Student: The target is a helix-turn-helix protein from Clostridia, and the binder is an antibody Fv with two chains, VH and VL. I number each chain sequentially from its first residue.
Target: MEKSIGQVIKEERRSKNIKQVDLAKKAGISNTYLSDIENERTEPSIKTIRNIARALNIDWTQIFLLINYVNSEQEYSKETKK
Starting design: VH: QVQLQESGPGLVKPSETLSLTCTVSGGSISEDYVLWGWIRQPPGKGLEWIGSIIGGETTFYNPSLKSRVTISVDTSKNQFSLKMNSMTAADTAVYYCARQKLLLPRGRGSRSGIRTEYWGQGTLVTVSS VL: QSALTQPPSVSGAPGQRVAISCTGSSADIGAGITVHWYQQLPRTAPKLLIYGNSKRPSGVPDRFSGSQSGTSASLVITGLQPEDEADYFCQSIIRGKFILVFGTGTKVTVL

Structure prediction before any mutation:
Amino acid sequence: MEKSIGQVIKEERRSKNIKQVDLAKKAGISNTYLSDIENERTEPSIKTIRNIARALNIDWTQIFLLINYVNSEQEYSKETKK
Amino acid sequence: QVQLQESGPGLVKPSETLSLTCTVSGGSISEDYVLWGWIRQPPGKGLEWIGSIIGGETTFYNPSLKSRVTISVDTSKNQFSLKMNSMTAADTAVYYCARQKLLLPRGRGSRSGIRTEYWGQGTLVTVSS
Amino acid sequence: QSALTQPPSVSGAPGQRVAISCTGSSADIGAGITVHWYQQLPRTAPKLLIYGNSKRPSGVPDRFSGSQSGTSASLVITGLQPEDEADYFCQSIIRGKFILVFGTGTKVTVL
Repeated sequence: MEKSIGQVIKEERRSKNIKQVDLAKKAGISNTYLSDIENERTEPSIKTIRNIARALNIDWTQIFLLINYVNSEQEYSKETKK
Repeated sequence: QVQLQESGPGLVKPSETLSLTCTVSGGSISEDYVLWGWIRQPPGKGLEWIGSIIGGETTFYNPSLKSRVTISVDTSKNQFSLKMNSMTAADTAVYYCARQKLLLPRGRGSRSGIRTEYWGQGTLVTVSS
Repeated sequence: QSALTQPPSVSGAPGQRVAISCTGSSADIGAGITVHWYQQLPRTAPKLLIYGNSKRPSGVPDRFSGSQSGTSASLVITGLQPEDEADYFCQSIIRGKFILVFGTGTKVTVL
């Protein structure tokens, strides 16, 4: 199942036990803007994605890989439950 | 409207390096969510993606070509380039530069992908001894 | 990387309907990956024809339509015209790897 960019950011932040306000501060954006990104109310620029990734200590291209997560074995098994 | 024009030599000797440049007009090479790509087509055959660059520095390459390909951007000239080492006769093809758009999912049921929006005219590169 | 499978050729008389299949796997067409289609007229560069499975760019006639189901996509041309004689390519990406994959190509012949 494909994740949105906001979902990936939120999940990575929570997995590292980082509060939303603290990530926003470290990424140099407002908490409101980060909340809008995580809740899919706005689409961030590539620059903003890079800044968030740096604040999360991950390679920004990993956000794109996590969005396009490949799990063909799990997807095949779920196709039979339709 | 964005236009793309390839330039470079049409003839390359075996084992040498191909160097092509794509000049972008009618738009900025620094546009957000845009990739700049290279695609080739051997005569009478299908399309093969070579690689693309986003954000001026992040590259994605066809794994079968990755060891000999470099794509770069010159923002001051609104251009991007392809270098491909160790050319062989199998690399004879029409080479296209392209403007591509990154599609990110924006909520439940959204789909992702990369679409090739605009293509250059293409330039034939022949590898001959 | 694997190519998407298309029939090598299809044909139809003017006014008829033709369909071009594009078959992949769950890693490239299934599971939320969009399919795009390109038209290549003889001795010209390809042109974006359908994007996002089914959307037409400005200037593309509505006799061209696209769809996707399971691990397959389809391009349909209704009201076939002589100028539709061209090669048609589908394109997707491999999920999670940012690798662009083109279909093998289909030549449409207008009889």
How does this design sit on the target?

Tutor: Mostly through VH. In CDR-H1, D32 and Y33 lie over target P44, S45 and I46. In CDR-H2, I54 and T58 reach target W60, while E57 forms a salt bridge with target R50. In CDR-H3, L102 and L104 meet target F64, and R106 pairs with target E43. VL adds R95 beside target Y69 and F98 against target F64. Keep in mind that every structure and outcome here is computed; nothing has been measured at the bench.

Student: Start with VH G55Y. G55, in CDR-H2, only grazes target R50. What verdict would you give the edit for binding the target?

Tutor: Neutral; predicted binding is flat, so the template stays as it is. Y55 now rests against target I46 and R50, yet the extra contact brings no predicted gain, and the contacts don't say why.

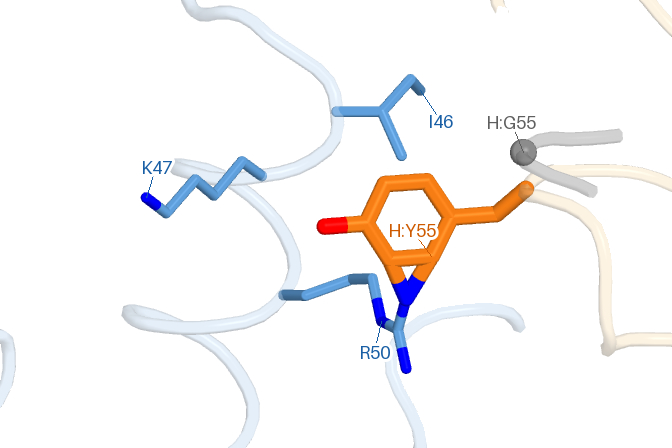
VH G55Y near target I46, K47 and R50, with the old side chain in gray, the new one in orange and the target's residues in blue. Here and below, any dashes link polar atoms that lie close in one sampled model; only those that persist from model to model count as bonds in the text.

Student: Next is VH D32K in CDR-H1. D32 touches target S45, and its side chain hydrogen-bonds to the backbone of I46. Is the mutant better, worse, or the same as the template?

Tutor: Much worse, by prediction, so the edit is dropped. The model can't place K32 reliably, so no new contacts can be read. The likely reason is the loss of the acidic side chain, here replaced by one of opposite charge.

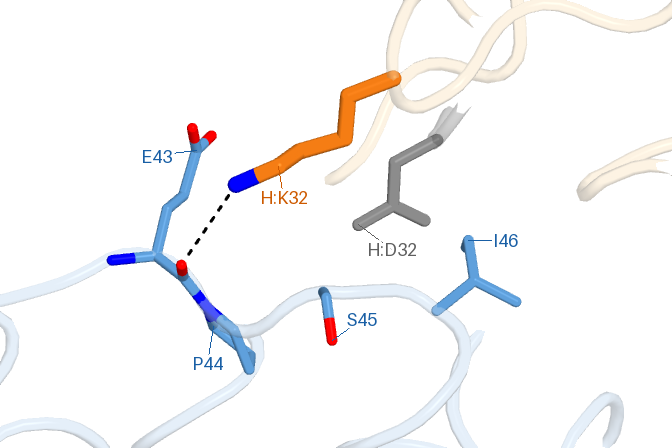
VH D32K near target E43, P44, S45 and I46.

Student: Back to position 55 with VH G55D, where glycine has no side chain to offer R50. What happens to binding of the target?

Tutor: It probably improves, according to the model, and G55D joins the template. D55 rests against target I46 and forms a salt bridge with target R50. Opposite charges meeting is a plausible reason.

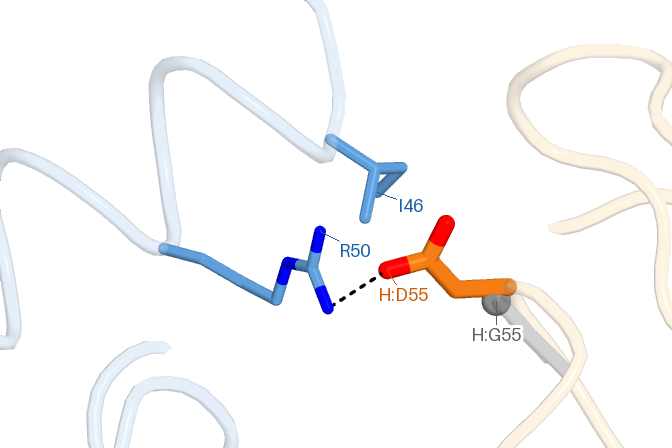
VH G55D near target I46 and R50.

Student: Now VH L104F in CDR-H3. L104 sits against target F64. Rate it: helps, hurts, or neutral?

Tutor: Neutral, as predicted, and the template is unchanged. F104 touches target I5, E43, P44 and F64, but the whole pose shifts as well. The wider contact may be offset by that shift, though this is only a guess.

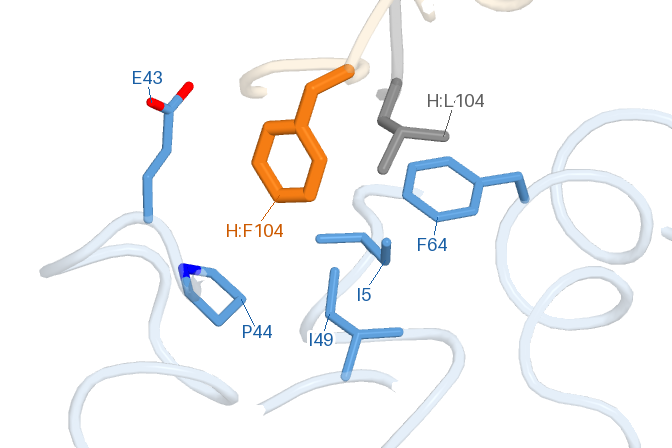
VH L104F near target I5, E43, P44, I49 and F64.

Student: VH R111S is also in CDR-H3. R111 makes a salt bridge with target E75. Should the mutant be considered a downgrade from the template?

Tutor: No, the prediction calls it essentially a lateral move, and it isn't carried forward. S111 has no steady contact with the target, while VL F98 gains one with target T61. The E75 salt bridge probably contributes little.

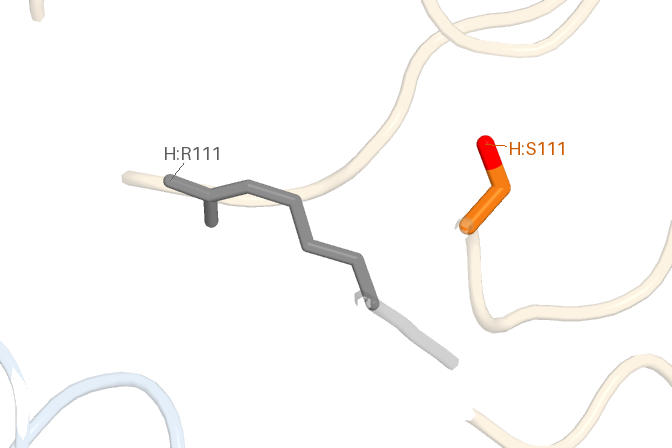
VH R111S, with the old binder laid onto the new pose and no target residue close enough to be drawn.

Student: Then VH Y33N in CDR-H1. Y33 covers target P44 and I46, and its side chain hydrogen-bonds to the backbone of P44. What verdict for this edit?

Tutor: Unfavourable; predicted binding goes down, and the template keeps Y33. N33 reaches I46 only, with a hydrogen bond to its backbone. The pose shifts, and neighbouring D32 loses its contacts with S45 and I46. Asparagine is smaller and not aromatic, so it probably covers this patch less well.

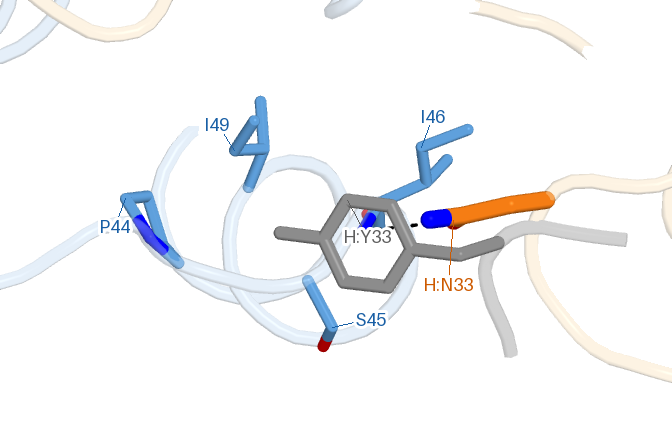
VH Y33N near target P44, S45, I46 and I49.

Student: Consider a double mutant, VH Y33V with VL G96T. Y33 has the contacts we just discussed, and G96, in CDR-L3, grazes target L65, N68 and Y69. Better, worse, or the same?

Tutor: Much worse, the model predicts, so neither edit is kept. Neither new residue can be placed with confidence. Valine lacks tyrosine's ring and hydroxyl, which may matter, but the two edits came together and the blame can't be divided.

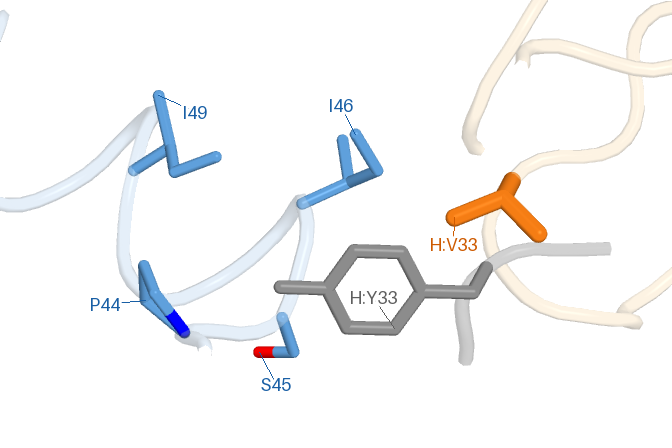
VH Y33V near target P44, S45, I46 and I49.

Student: Another pair, both in CDR-H1: VH D32Y and Y33N. D32 holds S45 and the I46 backbone, and Y33 holds P44 and I46. What happens to binding?

Tutor: It probably deteriorates badly, on the model's estimate, and the template stands. Neither replacement has a reliable position. Y33N alone was predicted to be worse, but not by this much, so losing the acid at 32 may add to the harm.

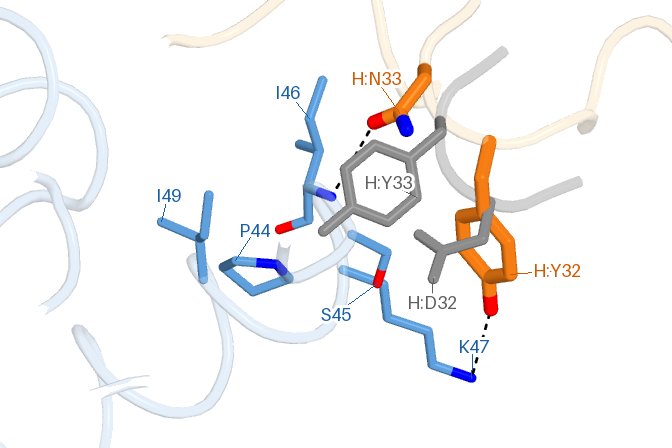
VH Y33N and D32Y near target P44, S45, I46, K47 and I49.

Student: At position 55 of the current template, try VH D55E. D55 touches target I46 and pairs with R50. Does it help, hurt, or stay neutral?

Tutor: Neutral, by prediction, so D55 remains. E55 still pairs with R50 and touches I46. Glutamate carries the same charge on a slightly longer side chain, which fits a flat result.

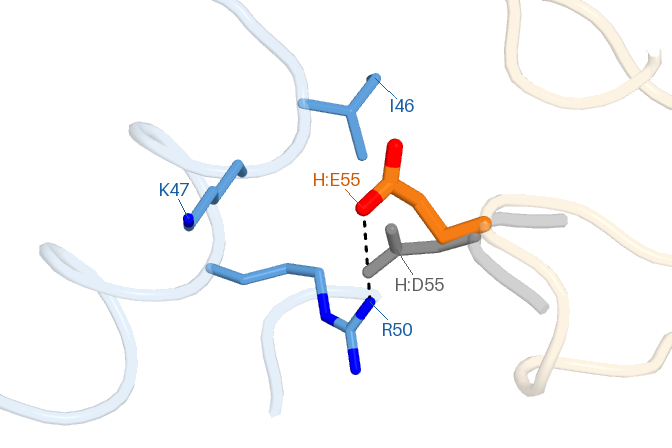
VH D55E near target I46, K47 and R50.

Student: VH R111K keeps the positive charge that R111 uses to pair with target E75. Is this a downgrade from the template?

Tutor: No, it's predicted to be about level, and R111 stays. K111 finds no steady contact with the target, so even with its charge retained the E75 pairing is lost. As with R111S, that loss seems to cost little.

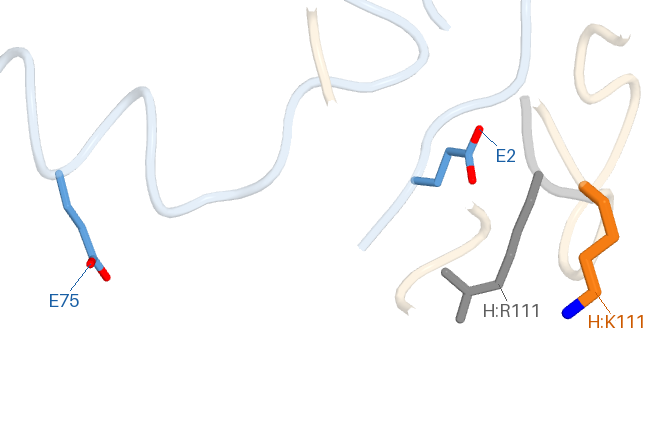
VH R111K near target E2 and E75.

Student: Now VH R106F, in CDR-H3. R106 lies against target E43 and forms a salt bridge with it. What verdict would you give?

Tutor: Favourable; predicted binding goes up, and R106F enters the template. F106 rests against target I5, E43 and P44. A greasy aromatic ring probably suits I5 and P44 well enough to outweigh the lost salt bridge. Nearby, L104 also gains contact with I5, while S112 loses its hydrogen bond to N68.

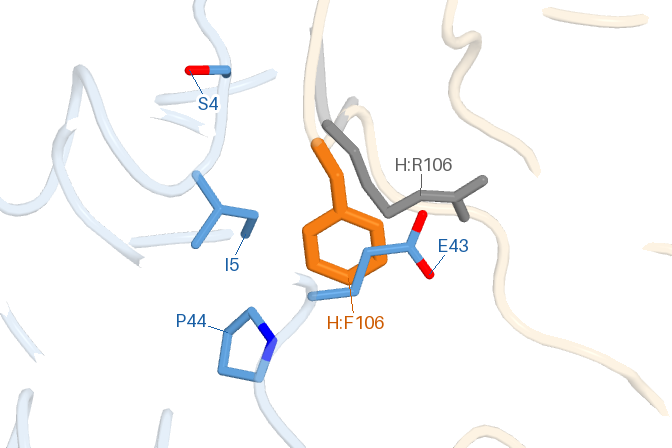
VH R106F near target S4, I5, E43 and P44.

Student: Two CDR-H3 edits together: VH G107R and S110E. G107 grazes target S4 and E40, and S110 has no steady contact. Is the double mutant better, worse, or the same?

Tutor: Better, as the model sees it, and both edits are carried forward. Yet R107 only grazes S4, E40 and E43, and E110 only grazes E2. The firmer gains lie elsewhere: VH R108 meets target M1, and VL F98 meets W60 and T61. The contacts don't show which edit matters, or why.

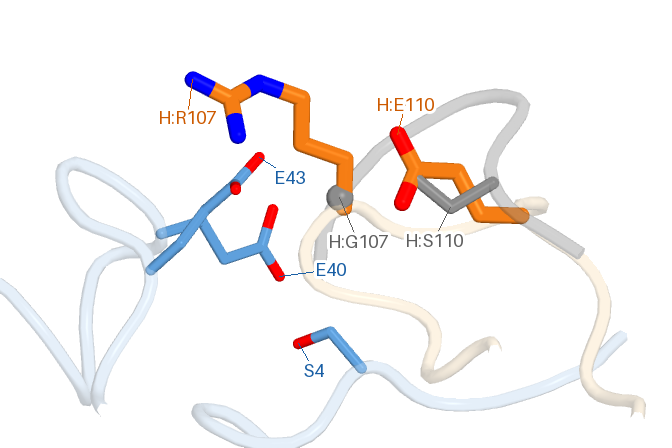
VH G107R and S110E near target S4, E40 and E43.

Student: Over to CDR-L1 with VL S26D. S26 makes no steady contact with the target. What happens to binding?

Tutor: It probably stays level, the prediction says, and S26 is retained. D26 makes no steady contact either. VH R108 loses its touch on target Q7, with no visible penalty. A site this detached from the target probably has little influence.

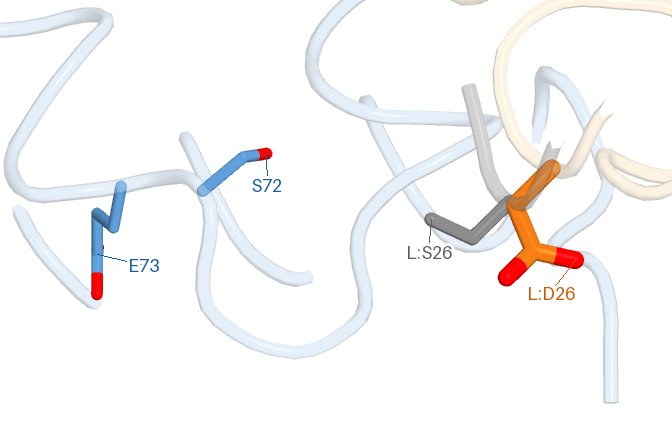
VL S26D near target S72 and E73.

Student: Next, VH D32V with R108V. D32 touches S45 and bonds to the I46 backbone, while R108, in CDR-H3, lies against target M1 and Q7. Helps, hurts, or neutral?

Tutor: Hurts, and severely, by prediction, so the template keeps both residues. V32 has no steady contact left. V108 still touches Q7, and its backbone hydrogen-bonds to E40. Valine can't supply the charge or polarity of D32, a likely factor, but the share due to R108V is unknown.

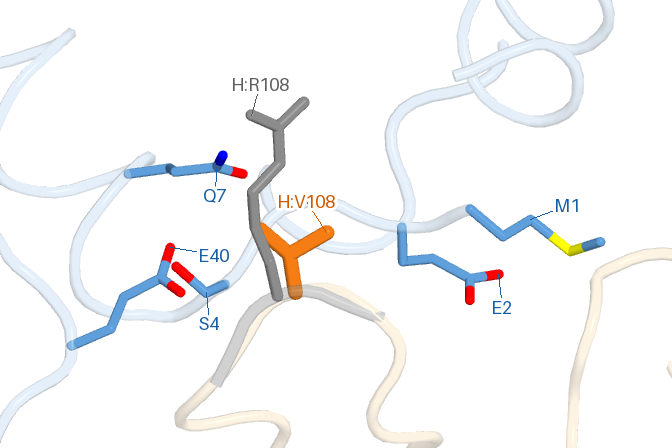
VH R108V near target M1, E2, S4, Q7 and E40.

Student: VH Y33A tests position 33 alone again. Y33 now covers P44, S45 and I46 and still bonds to the P44 backbone. Is the mutant a downgrade?

Tutor: Yes, a predicted downgrade, and Y33 stays. A33 touches only I46. The small methyl group can't replace the ring or the hydroxyl, which probably explains the loss.

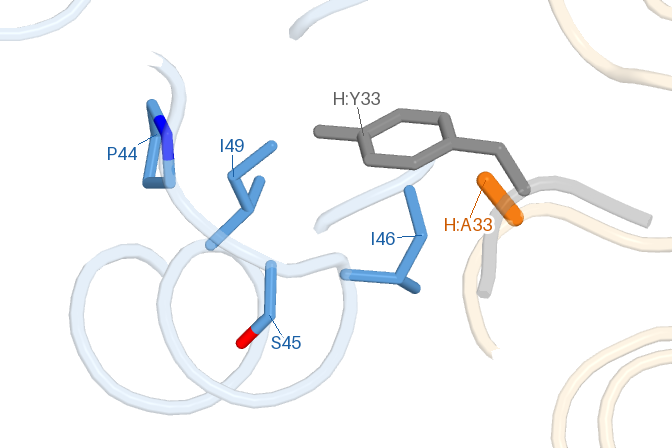
VH Y33A near target P44, S45, I46 and I49.

Student: VH D55A removes the charge that pairs with target R50, along with much of the contact with I46. What verdict here?

Tutor: Neutral; predicted binding is flat, and the template still has D55. A55 merely grazes R50, and VL F98 loses contact with W60. So the D55 salt bridge doesn't look essential in this template. VH E57 can also pair with R50, which may soften the loss.

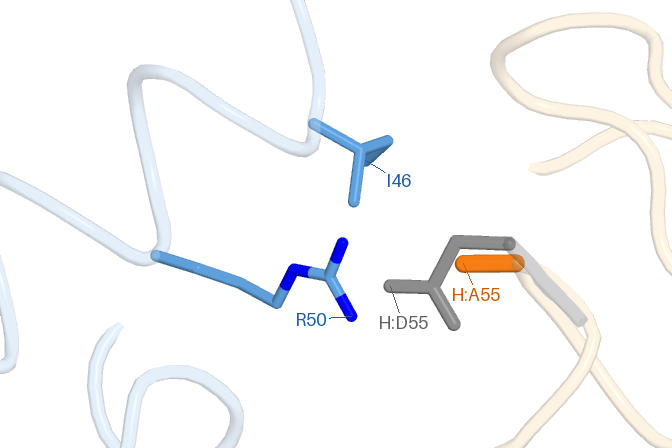
VH D55A near target I46 and R50.

Student: Another CDR-H3 pair, VH R107S and R111N. R107 grazes S4, E40 and E43, and R111 now grazes E2. Better, worse, or the same as the template?

Tutor: The same, as far as the model can tell, so neither is adopted. S107 grazes S4 and E40, and N111 has no steady contact. VL R95 gains a salt bridge with target E2. Since the old contacts were slight, a small effect is plausible.

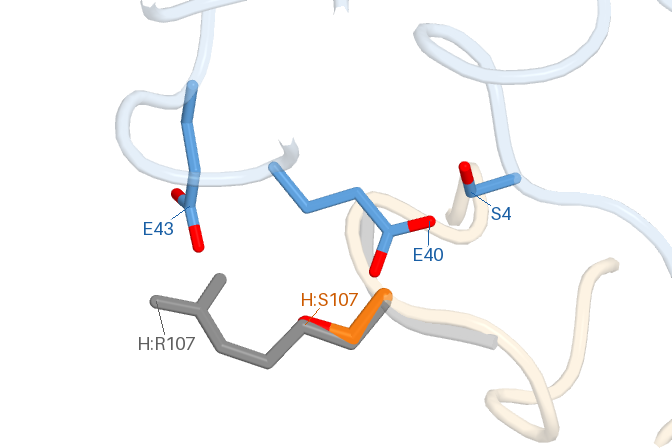
VH R107S near target S4, E40 and E43.

Student: Finally, VH R107Q by itself, replacing the same grazing arginine with a neutral polar residue. What happens to binding?

Tutor: It probably holds level, by the model's reckoning, and R107 stays. Q107 still grazes S4 and E40, while R108 loses its contact with Q7. A positive charge at 107 doesn't appear to be needed.

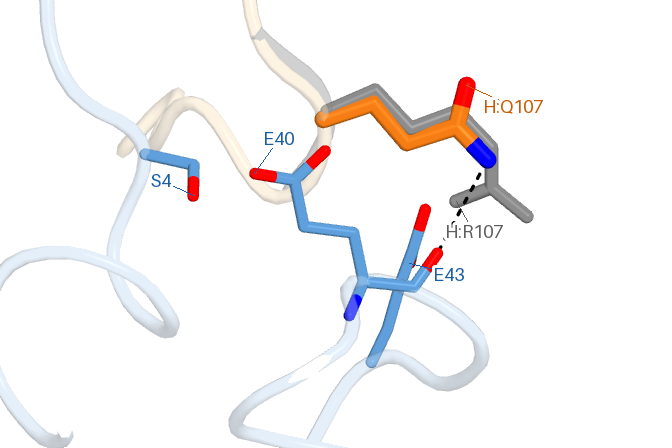
VH R107Q near target S4, E40 and E43.

Student: So which design comes out on top?

Tutor: The template carrying VH G55D, R106F, G107R and S110E. It is predicted to be far better than the starting design, with moderate confidence in its modelled interface.
Final design: VH: QVQLQESGPGLVKPSETLSLTCTVSGGSISEDYVLWGWIRQPPGKGLEWIGSIIDGETTFYNPSLKSRVTISVDTSKNQFSLKMNSMTAADTAVYYCARQKLLLPFRRGERSGIRTEYWGQGTLVTVSS VL: QSALTQPPSVSGAPGQRVAISCTGSSADIGAGITVHWYQQLPRTAPKLLIYGNSKRPSGVPDRFSGSQSGTSASLVITGLQPEDEADYFCQSIIRGKFILVFGTGTKVTVL

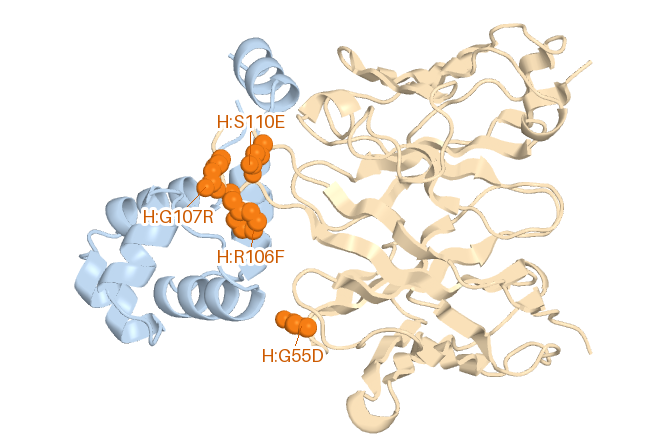
The whole final complex, with the target in pale blue, the binder in pale orange, and the side chains that differ from the start as orange spheres.

Student: What does this target want from a binder?

Tutor: The predictions favor an acidic residue at VH 32, beside target S45 and I46. Lysine there is sharply worse, and tyrosine and valine fare as badly, though each came with a second edit. At VH 33 they favor tyrosine, large, aromatic and able to hydrogen-bond, over P44 to I46. Asparagine and alanine each lose ground alone.

At VH 106, an aromatic, greasy side chain suits I5 and P44 better than arginine's salt bridge with E43. At VH 55, aspartate beats glycine in the starting design, but glutamate matches it and alanine later does too, so treat the charge facing R50 as useful rather than proven. VH 104 accepts leucine or phenylalanine against F64.

VH 107 and 111 look tolerant, so they are poor places to expect large gains. The benefit of G107R with S110E is still unassigned, because S110E was never tried alone. VH I54 and VL F98 also line the W60 and F64 side of the site, but no edit tests them. Above all, avoid removing the acid at 32 or trimming the tyrosine at 33.